Client: The target is a DUF2185 domain-containing protein from Bacteroidota.

Its sequence: MEFKFRDTKDKAVFTCNHVLKDGHPVLSVTHDSDGDWQFLCGKNSHTEEDAKIISLENAVALDPTVNQLFEMPVGVRAERKAIGEKWNPFRIG

The starting minibinder: GFNFPYSEEFNREVLELAERAVREGLGPEEIMERLRPIMRKYREEIPEPREYFRVFFKMYKYVARQR

In silico complex, binder last:
Amino acid sequence: MEFKFRDTKDKAVFTCNHVLKDGHPVLSVTHDSDGDWQFLCGKNSHTEEDAKIISLENAVALDPTVNQLFEMPVGVRAERKAIGEKWNPFRIG
Amino acid sequence: GFNFPYSEEFNREVLELAERAVREGLGPEEIMERLRPIMRKYREEIPEPREYFRVFFKMYKYVARQR
Repeated sequence: MEFKFRDTKDKAVFTCNHVLKDGHPVLSVTHDSDGDWQFLCGKNSHTEEDAKIISLENAVALDPTVNQLFEMPVGVRAERKAIGEKWNPFRIG
Repeated sequence: GFNFPYSEEFNREVLELAERAVREGLGPEEIMERLRPIMRKYREEIPEPREYFRVFFKMYKYVARQR
């Protein structure tokens, strides 16, 4: 499996139960201002109960198309409507 | 300490958990489990799920620096 991120494979990253347990697609990826990554489904409403920690390698294994965002700078979020659609990046904050 | 843009009580509870995590050697999963009730308690002043993740990451990094 190709891994394009510059971060280490064992870096702790966030996802949600919807992606991890329920098979929902990754539709929102955040590279926050502190250099941390989040890989979430498309639901608008997440709570602390939905949060899960996985390795960056596992996030890529769950959805290799996130490799497309390997150069996405800090402070940016990319969203798409469905798997196979174009990522639409925008600055957060 | 922490300077989250929420109540002083929230910042105090987060710091207390972080200091406990340092003292007791809590791992990331236990830190997250203990953070959930704090985030629930202050949910009305913290509207975005990504803030939960940022609070955790800042705590995790604070704890890691103390080691």

Consultant: Every structure and effect on binding here is a computed prediction, with nothing measured.

Client: The first step is P28E, in the binder's second helix, where Pro28 only grazes the target's Ile53. What happens?

Consultant: Predicted affinity rises, and this becomes the best design so far. Glu28 rests against the target's Ile53 and Ile54, and the binder shifts. Among other changes, its Met39 gains contact with target Ala51 and its Arg50 with target Phe14, while its Met32 leaves Phe14 and its Phe53 leaves target Leu40. The longer side chain probably reaches the target's strand more easily, though the shift may also contribute.

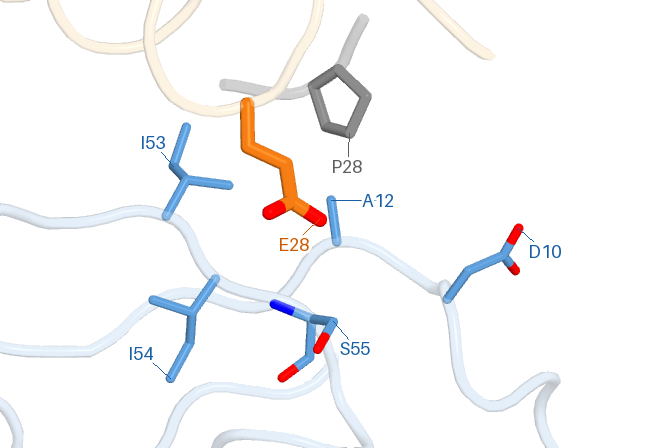
P28E near target Ile53, Ile54 and Ser55, with the old binder overlaid on the new pose, the old side chain gray, the new one orange and target residues blue. In every panel, a dashed line is a polar contact in that particular model; a bond that most other predictions lack is treated as absent in the text.

Client: With Glu28 kept, what about R50K? In the third helix, Arg50 lies against the target's Phe14 and Gln38 and hydrogen-bonds to its Thr30, close to the like charge of its Arg77.

Consultant: Predicted affinity falls sharply, and the binder can no longer be placed reliably. Lysine keeps the charge, so I infer that arginine's reach and flat, hydrogen-bonding guanidinium group are what suit this patch.

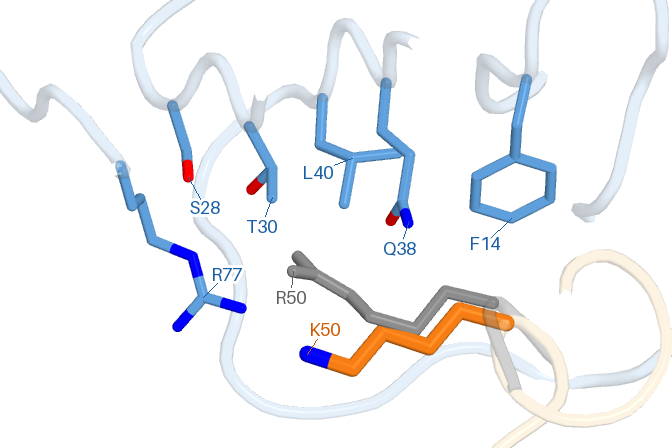
R50K beside target Phe14, Thr30, Gln38 and Arg77.

Client: And M32R? The binder's Met32, in the second helix, sits on the target's Ala51, Lys52 and Ile53.

Consultant: That is expected to be a much weaker binder than the best design so far. Its position on the target is uncertain, but the swap would bring a positive charge to a largely nonpolar patch beside Lys52, which is probably unfavorable.

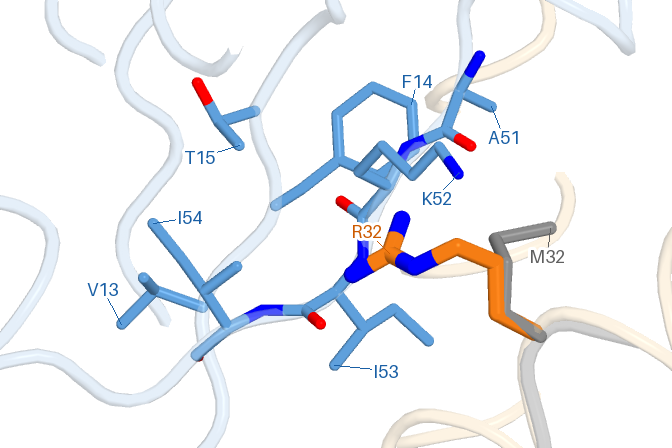
M32R overlaid on the earlier pose, with target Phe14, Ala51, Lys52 and Ile53.

Client: How does F57W fare? Phe57, in the third helix, touches the target's Ala12 and Ile53.

Consultant: The swap is predicted to diminish binding greatly, and no dependable arrangement emerges. Tryptophan is also aromatic, but its larger, rigid double ring may not fit the available space.

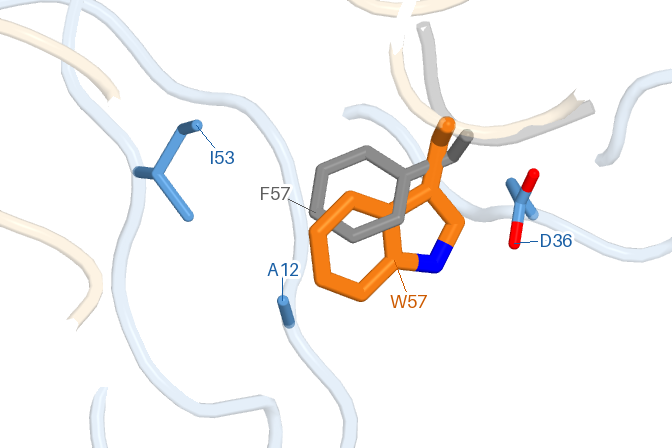
F57W with target Ala12, Asp36 and Ile53.

Client: The next step is E48T. The binder's own Glu48 is in a loop and just brushes the target's Asn44 and Ser45.

Consultant: Predicted affinity decreases. Thr48 makes no lasting contact, and the binder moves. Its Met32 picks up target Phe14, its Pro49 meets target Ser45, and its Arg50 forms a salt bridge with target Glu79. Meanwhile its Glu28, Met32 and Met39 lose the target's Ile54, Lys52 and Glu48, respectively. The loop may therefore influence how the helices sit.

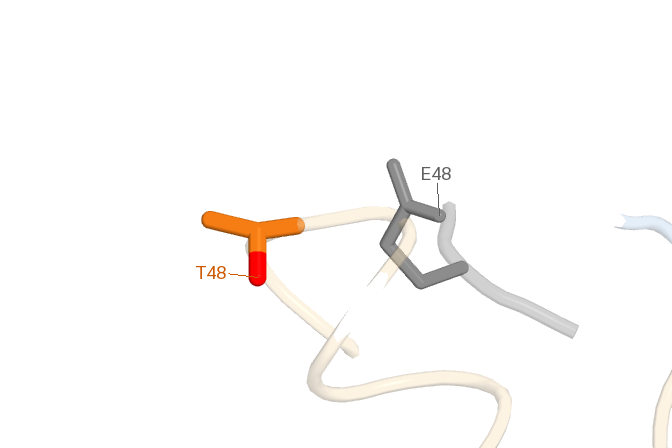
E48T with the old binder overlaid on the new pose and no target residue near enough to draw.

Client: What about F53Y? In the third helix, Phe53 nestles among the target's Ala12, Val13, Phe14, Asp36, Gln38 and Ile53.

Consultant: It makes a far poorer predicted binder, with no trustworthy placement. Tyrosine adds only a hydroxyl, which suggests that this mostly nonpolar site fits phenylalanine closely and has no room or partner for a polar tip.

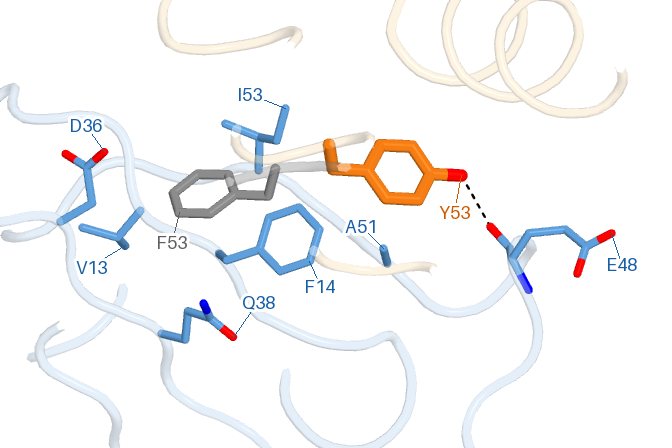
F53Y among target Val13, Phe14, Asp36, Gln38 and Ile53.

Client: Then R50N, replacing the binder arginine that contacts the target's Phe14, Thr30 and Gln38?

Consultant: Predicted affinity falls, and the binding geometry is uncertain. Asparagine can form hydrogen bonds but is probably too short to stand in for arginine. The contacts don't explain why it costs less than lysine.

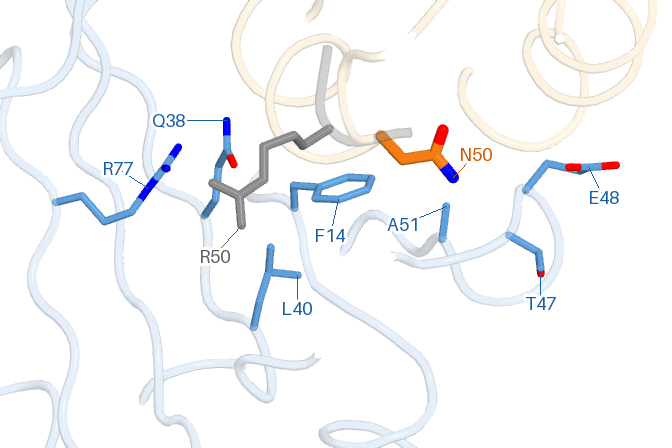
R50N overlaid on the earlier pose, with target Phe14, Gln38, Leu40 and Arg77.

Client: What does R36Y do? From the second helix, Arg36 hydrogen-bonds to the backbone of the target's Glu48 and Ala51 and leans on its Glu48 and Glu49, with its Lys52 nearby.

Consultant: Predicted affinity decreases steeply, leaving no clear pose. Arginine can donate hydrogen bonds to several backbone carbonyls while complementing an acidic surface. A neutral tyrosine probably cannot do either job as well.

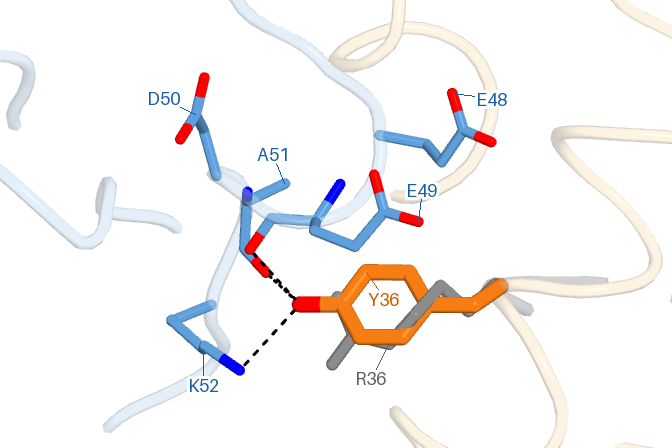
R36Y beside target Glu48, Glu49, Ala51 and Lys52.

Client: How about F53M, at the binder ring surrounded by the target's Val13, Phe14, Ile53 and their neighbors?

Consultant: This is expected to be a much weaker binder, and its contacts can't be assigned. Methionine is hydrophobic too, so together with the tyrosine result, this suggests the site needs the shape of a plain phenyl ring.

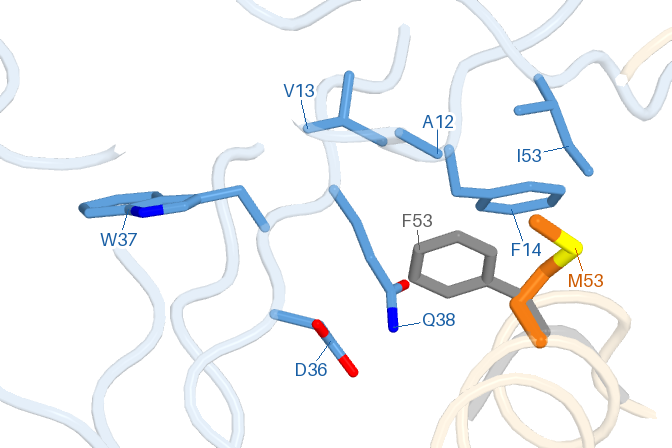
F53M among target Ala12, Val13, Phe14, Gln38 and Ile53.

Client: Next is R40N. Arg40, in the second helix, forms salt bridges with the target's Glu48 and Glu49.

Consultant: The swap is predicted to diminish binding severely, with no settled position for the binder. Short, neutral asparagine cannot form those salt bridges, which is the likely cost.

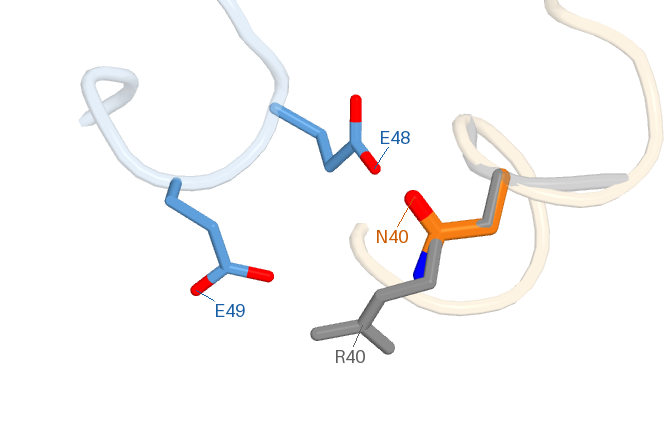
R40N overlaid on the earlier pose, with target Glu48 and Glu49.

Client: And M32I, where the binder's methionine lies along the target strand from Ala51 to Ile53?

Consultant: That gives a far poorer predicted binder, without a reliable pose. Isoleucine is nonpolar, but shorter and branched near the backbone. Taken with arginine, it suggests this position needs a side chain that is both flexible and uncharged.

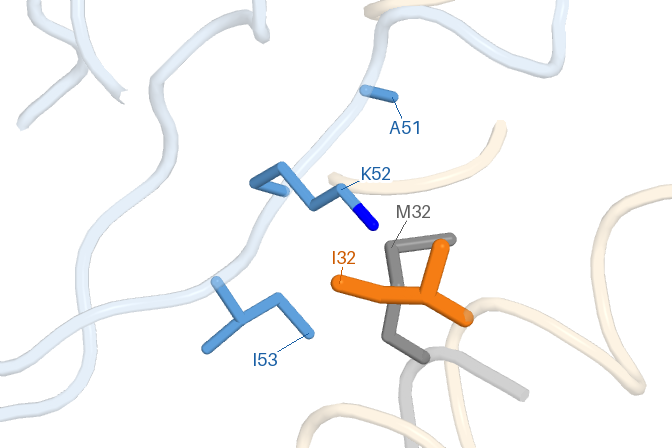
M32I against target Ala51, Lys52 and Ile53.

Client: What about R40E, at the binder arginine paired with the target's Glu48 and Glu49?

Consultant: Predicted affinity falls a long way, and no convincing complex emerges. A glutamate would face two like charges, probably turning attraction into repulsion. Both swaps here point to a need for positive charge.

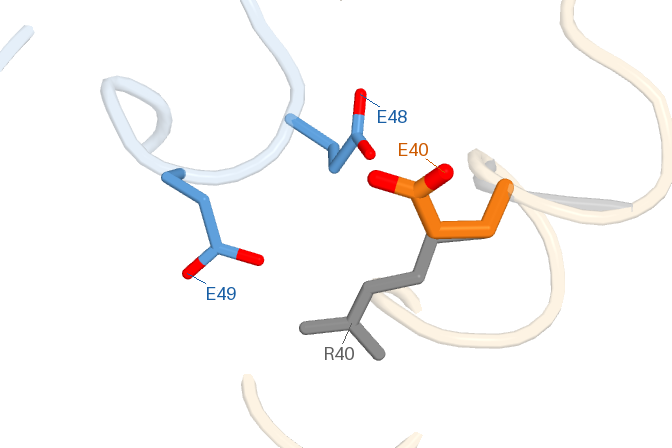
R40E overlaid on the earlier pose, with target Glu48 and Glu49.

Client: How does R36V go? It replaces the binder arginine that bonds to the target's backbone at Glu48 and Ala51.

Consultant: It is expected to be a much weaker binder, with its placement unresolved. Valine's side chain is short and offers neither charge nor hydrogen bonds. As with tyrosine, losing arginine's hold on the backbone is a plausible cause.

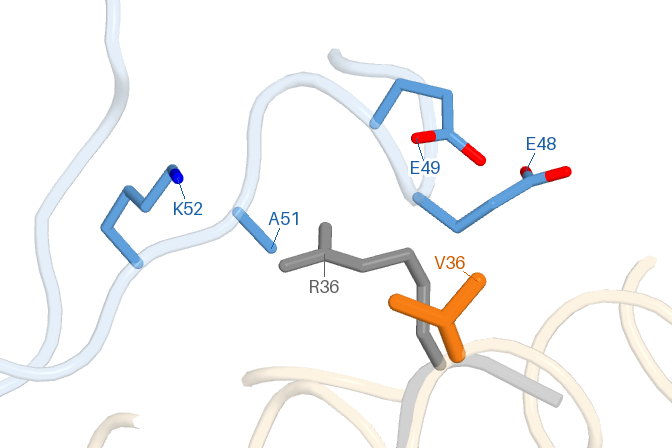
R36V near target Glu48, Glu49, Ala51 and Lys52.

Client: Then F57D, at the binder phenylalanine touching the target's Ala12 and Ile53?

Consultant: Predicted affinity decreases greatly, and the new contacts are uncertain. Aspartate removes nonpolar surface and would put a negative charge near the target's Asp36, either of which could hurt.

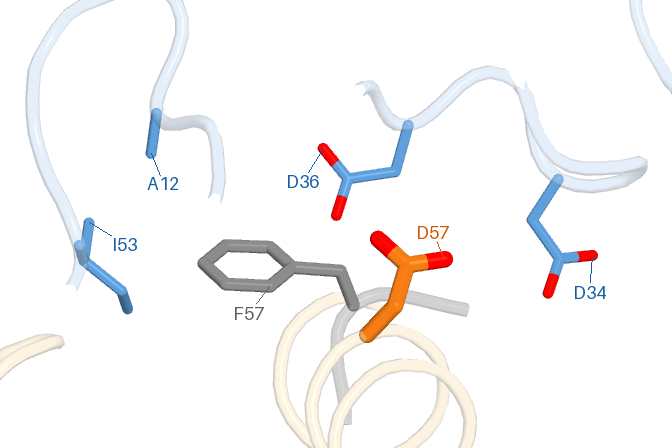
F57D with target Ala12, Asp34, Asp36 and Ile53.

Client: What does E48L do to the binder's loop glutamate, the one skimming the target's Asn44 and Ser45?

Consultant: The result is a far poorer predicted binder that can't be placed with confidence. Such light contacts don't explain so large a loss. Since threonine also does worse, glutamate may support the loop's shape or suit its exposure to water, but that is a guess.

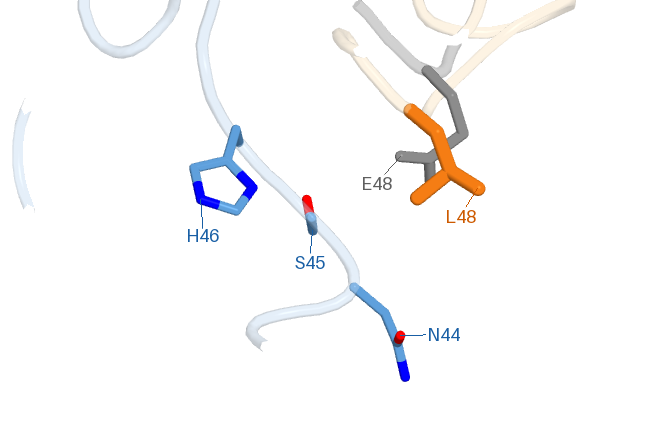
E48L near target Asn44, Ser45 and His46.

Client: The next step is K58R. Lys58, in the third helix, touches the target's Asp34 and forms a salt bridge with it.

Consultant: Predicted affinity increases, so Arg58 joins Glu28 in the best design so far. It makes the same kinds of contact with Asp34, so no new partner explains the gain. Arginine may simply pair with the carboxylate in a better geometry.

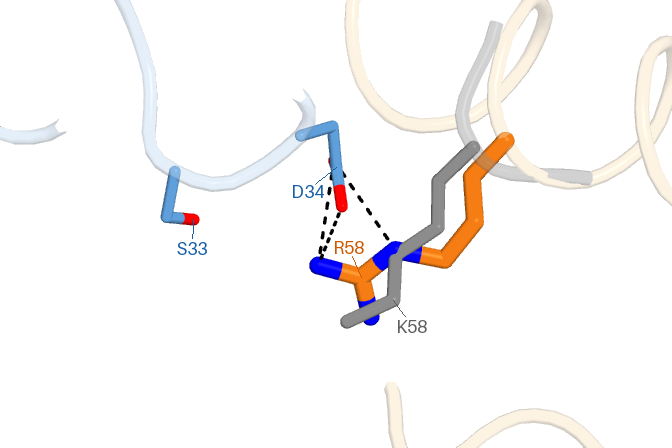
K58R beside target Ser33 and Asp34.

Client: On that design, what about F57M? The binder's Phe57 still rests on the target's Ala12 and Ile53.

Consultant: The swap is predicted to boost binding greatly, and it is carried forward. Met57 lies against the target's Asp36 instead, and the binder's Phe53 gives up its contact with that residue. The contacts alone don't account for a gain this large. A slim, flexible, uncharged side chain may settle here more easily than the rings of phenylalanine and tryptophan or the charge of aspartate.

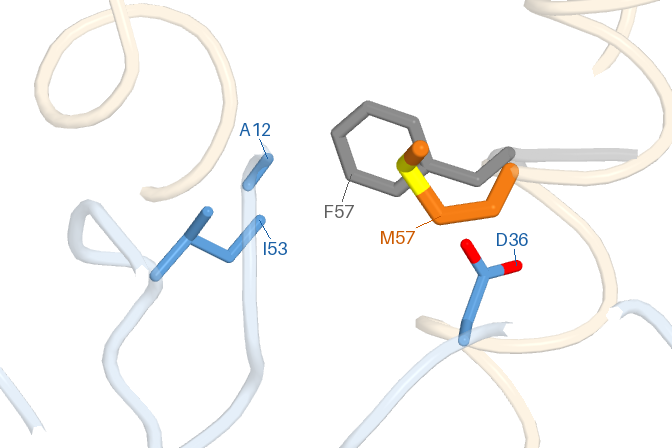
F57M with target Ala12, Asp36 and Ile53.

Client: And E13D? Glu13, in the binder's first helix, has no persistent contact with the target.

Consultant: Predicted affinity is essentially unchanged, and the swap is not kept. Asp13 doesn't engage the target either, so shortening the side chain while keeping its charge probably matters little.

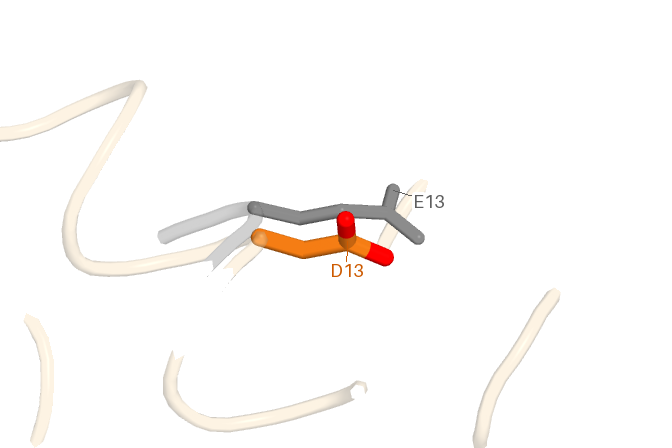
E13D, with no target residue close enough to show.

Client: Which design is best overall?

Consultant: The one carrying P28E, F57M and K58R. It is expected to be a much stronger binder than the starting design, and its interface is predicted with confidence.

Its sequence: GFNFPYSEEFNREVLELAERAVREGLGEEEIMERLRPIMRKYREEIPEPREYFRVFMRMYKYVARQR

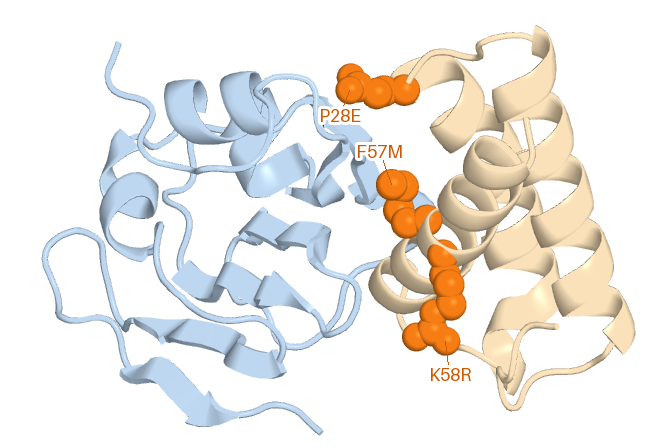
The whole final complex, with the target pale blue, the binder pale orange and the side chains changed by P28E, F57M and K58R as orange spheres.

Client: So what does this target want from a binder?

Consultant: The predictions favor a closely fitted nonpolar center, supplied by the binder's second and third helices. Phenylalanine at 53 covers the target's Val13, Phe14, Gln38 and Ile53, and methionine at 32 follows its strand from Ala51 to Ile53. Beside them, methionine is preferred at 57, against target Asp36, and glutamate at 28, which in the final design touches target Ile53 and Ile54 and hydrogen-bonds to the backbone of Ser55.

Around that center, they favor long, positive side chains. The binder's Arg36 and Arg40 engage the target's Glu48 and Glu49, with Arg36 also holding the backbone. Its Arg50 reaches target Phe14, Thr30 and Gln38, and its Arg58 pairs with target Asp34; at both positions arginine is preferred over lysine. The binder's Arg43 and Lys61 add salt bridges to target Glu48 and Asp36, respectively, though no swap tests them.

The predictions argue against removing or reversing the charge at binder position 40, replacing arginine at 36 or 50, putting tryptophan or aspartate at 57, and trading the loop's Glu48 for threonine or leucine. They also favor matching shape as well as chemistry, since even mild-looking swaps such as F53Y, F53M and M32I carry large predicted costs.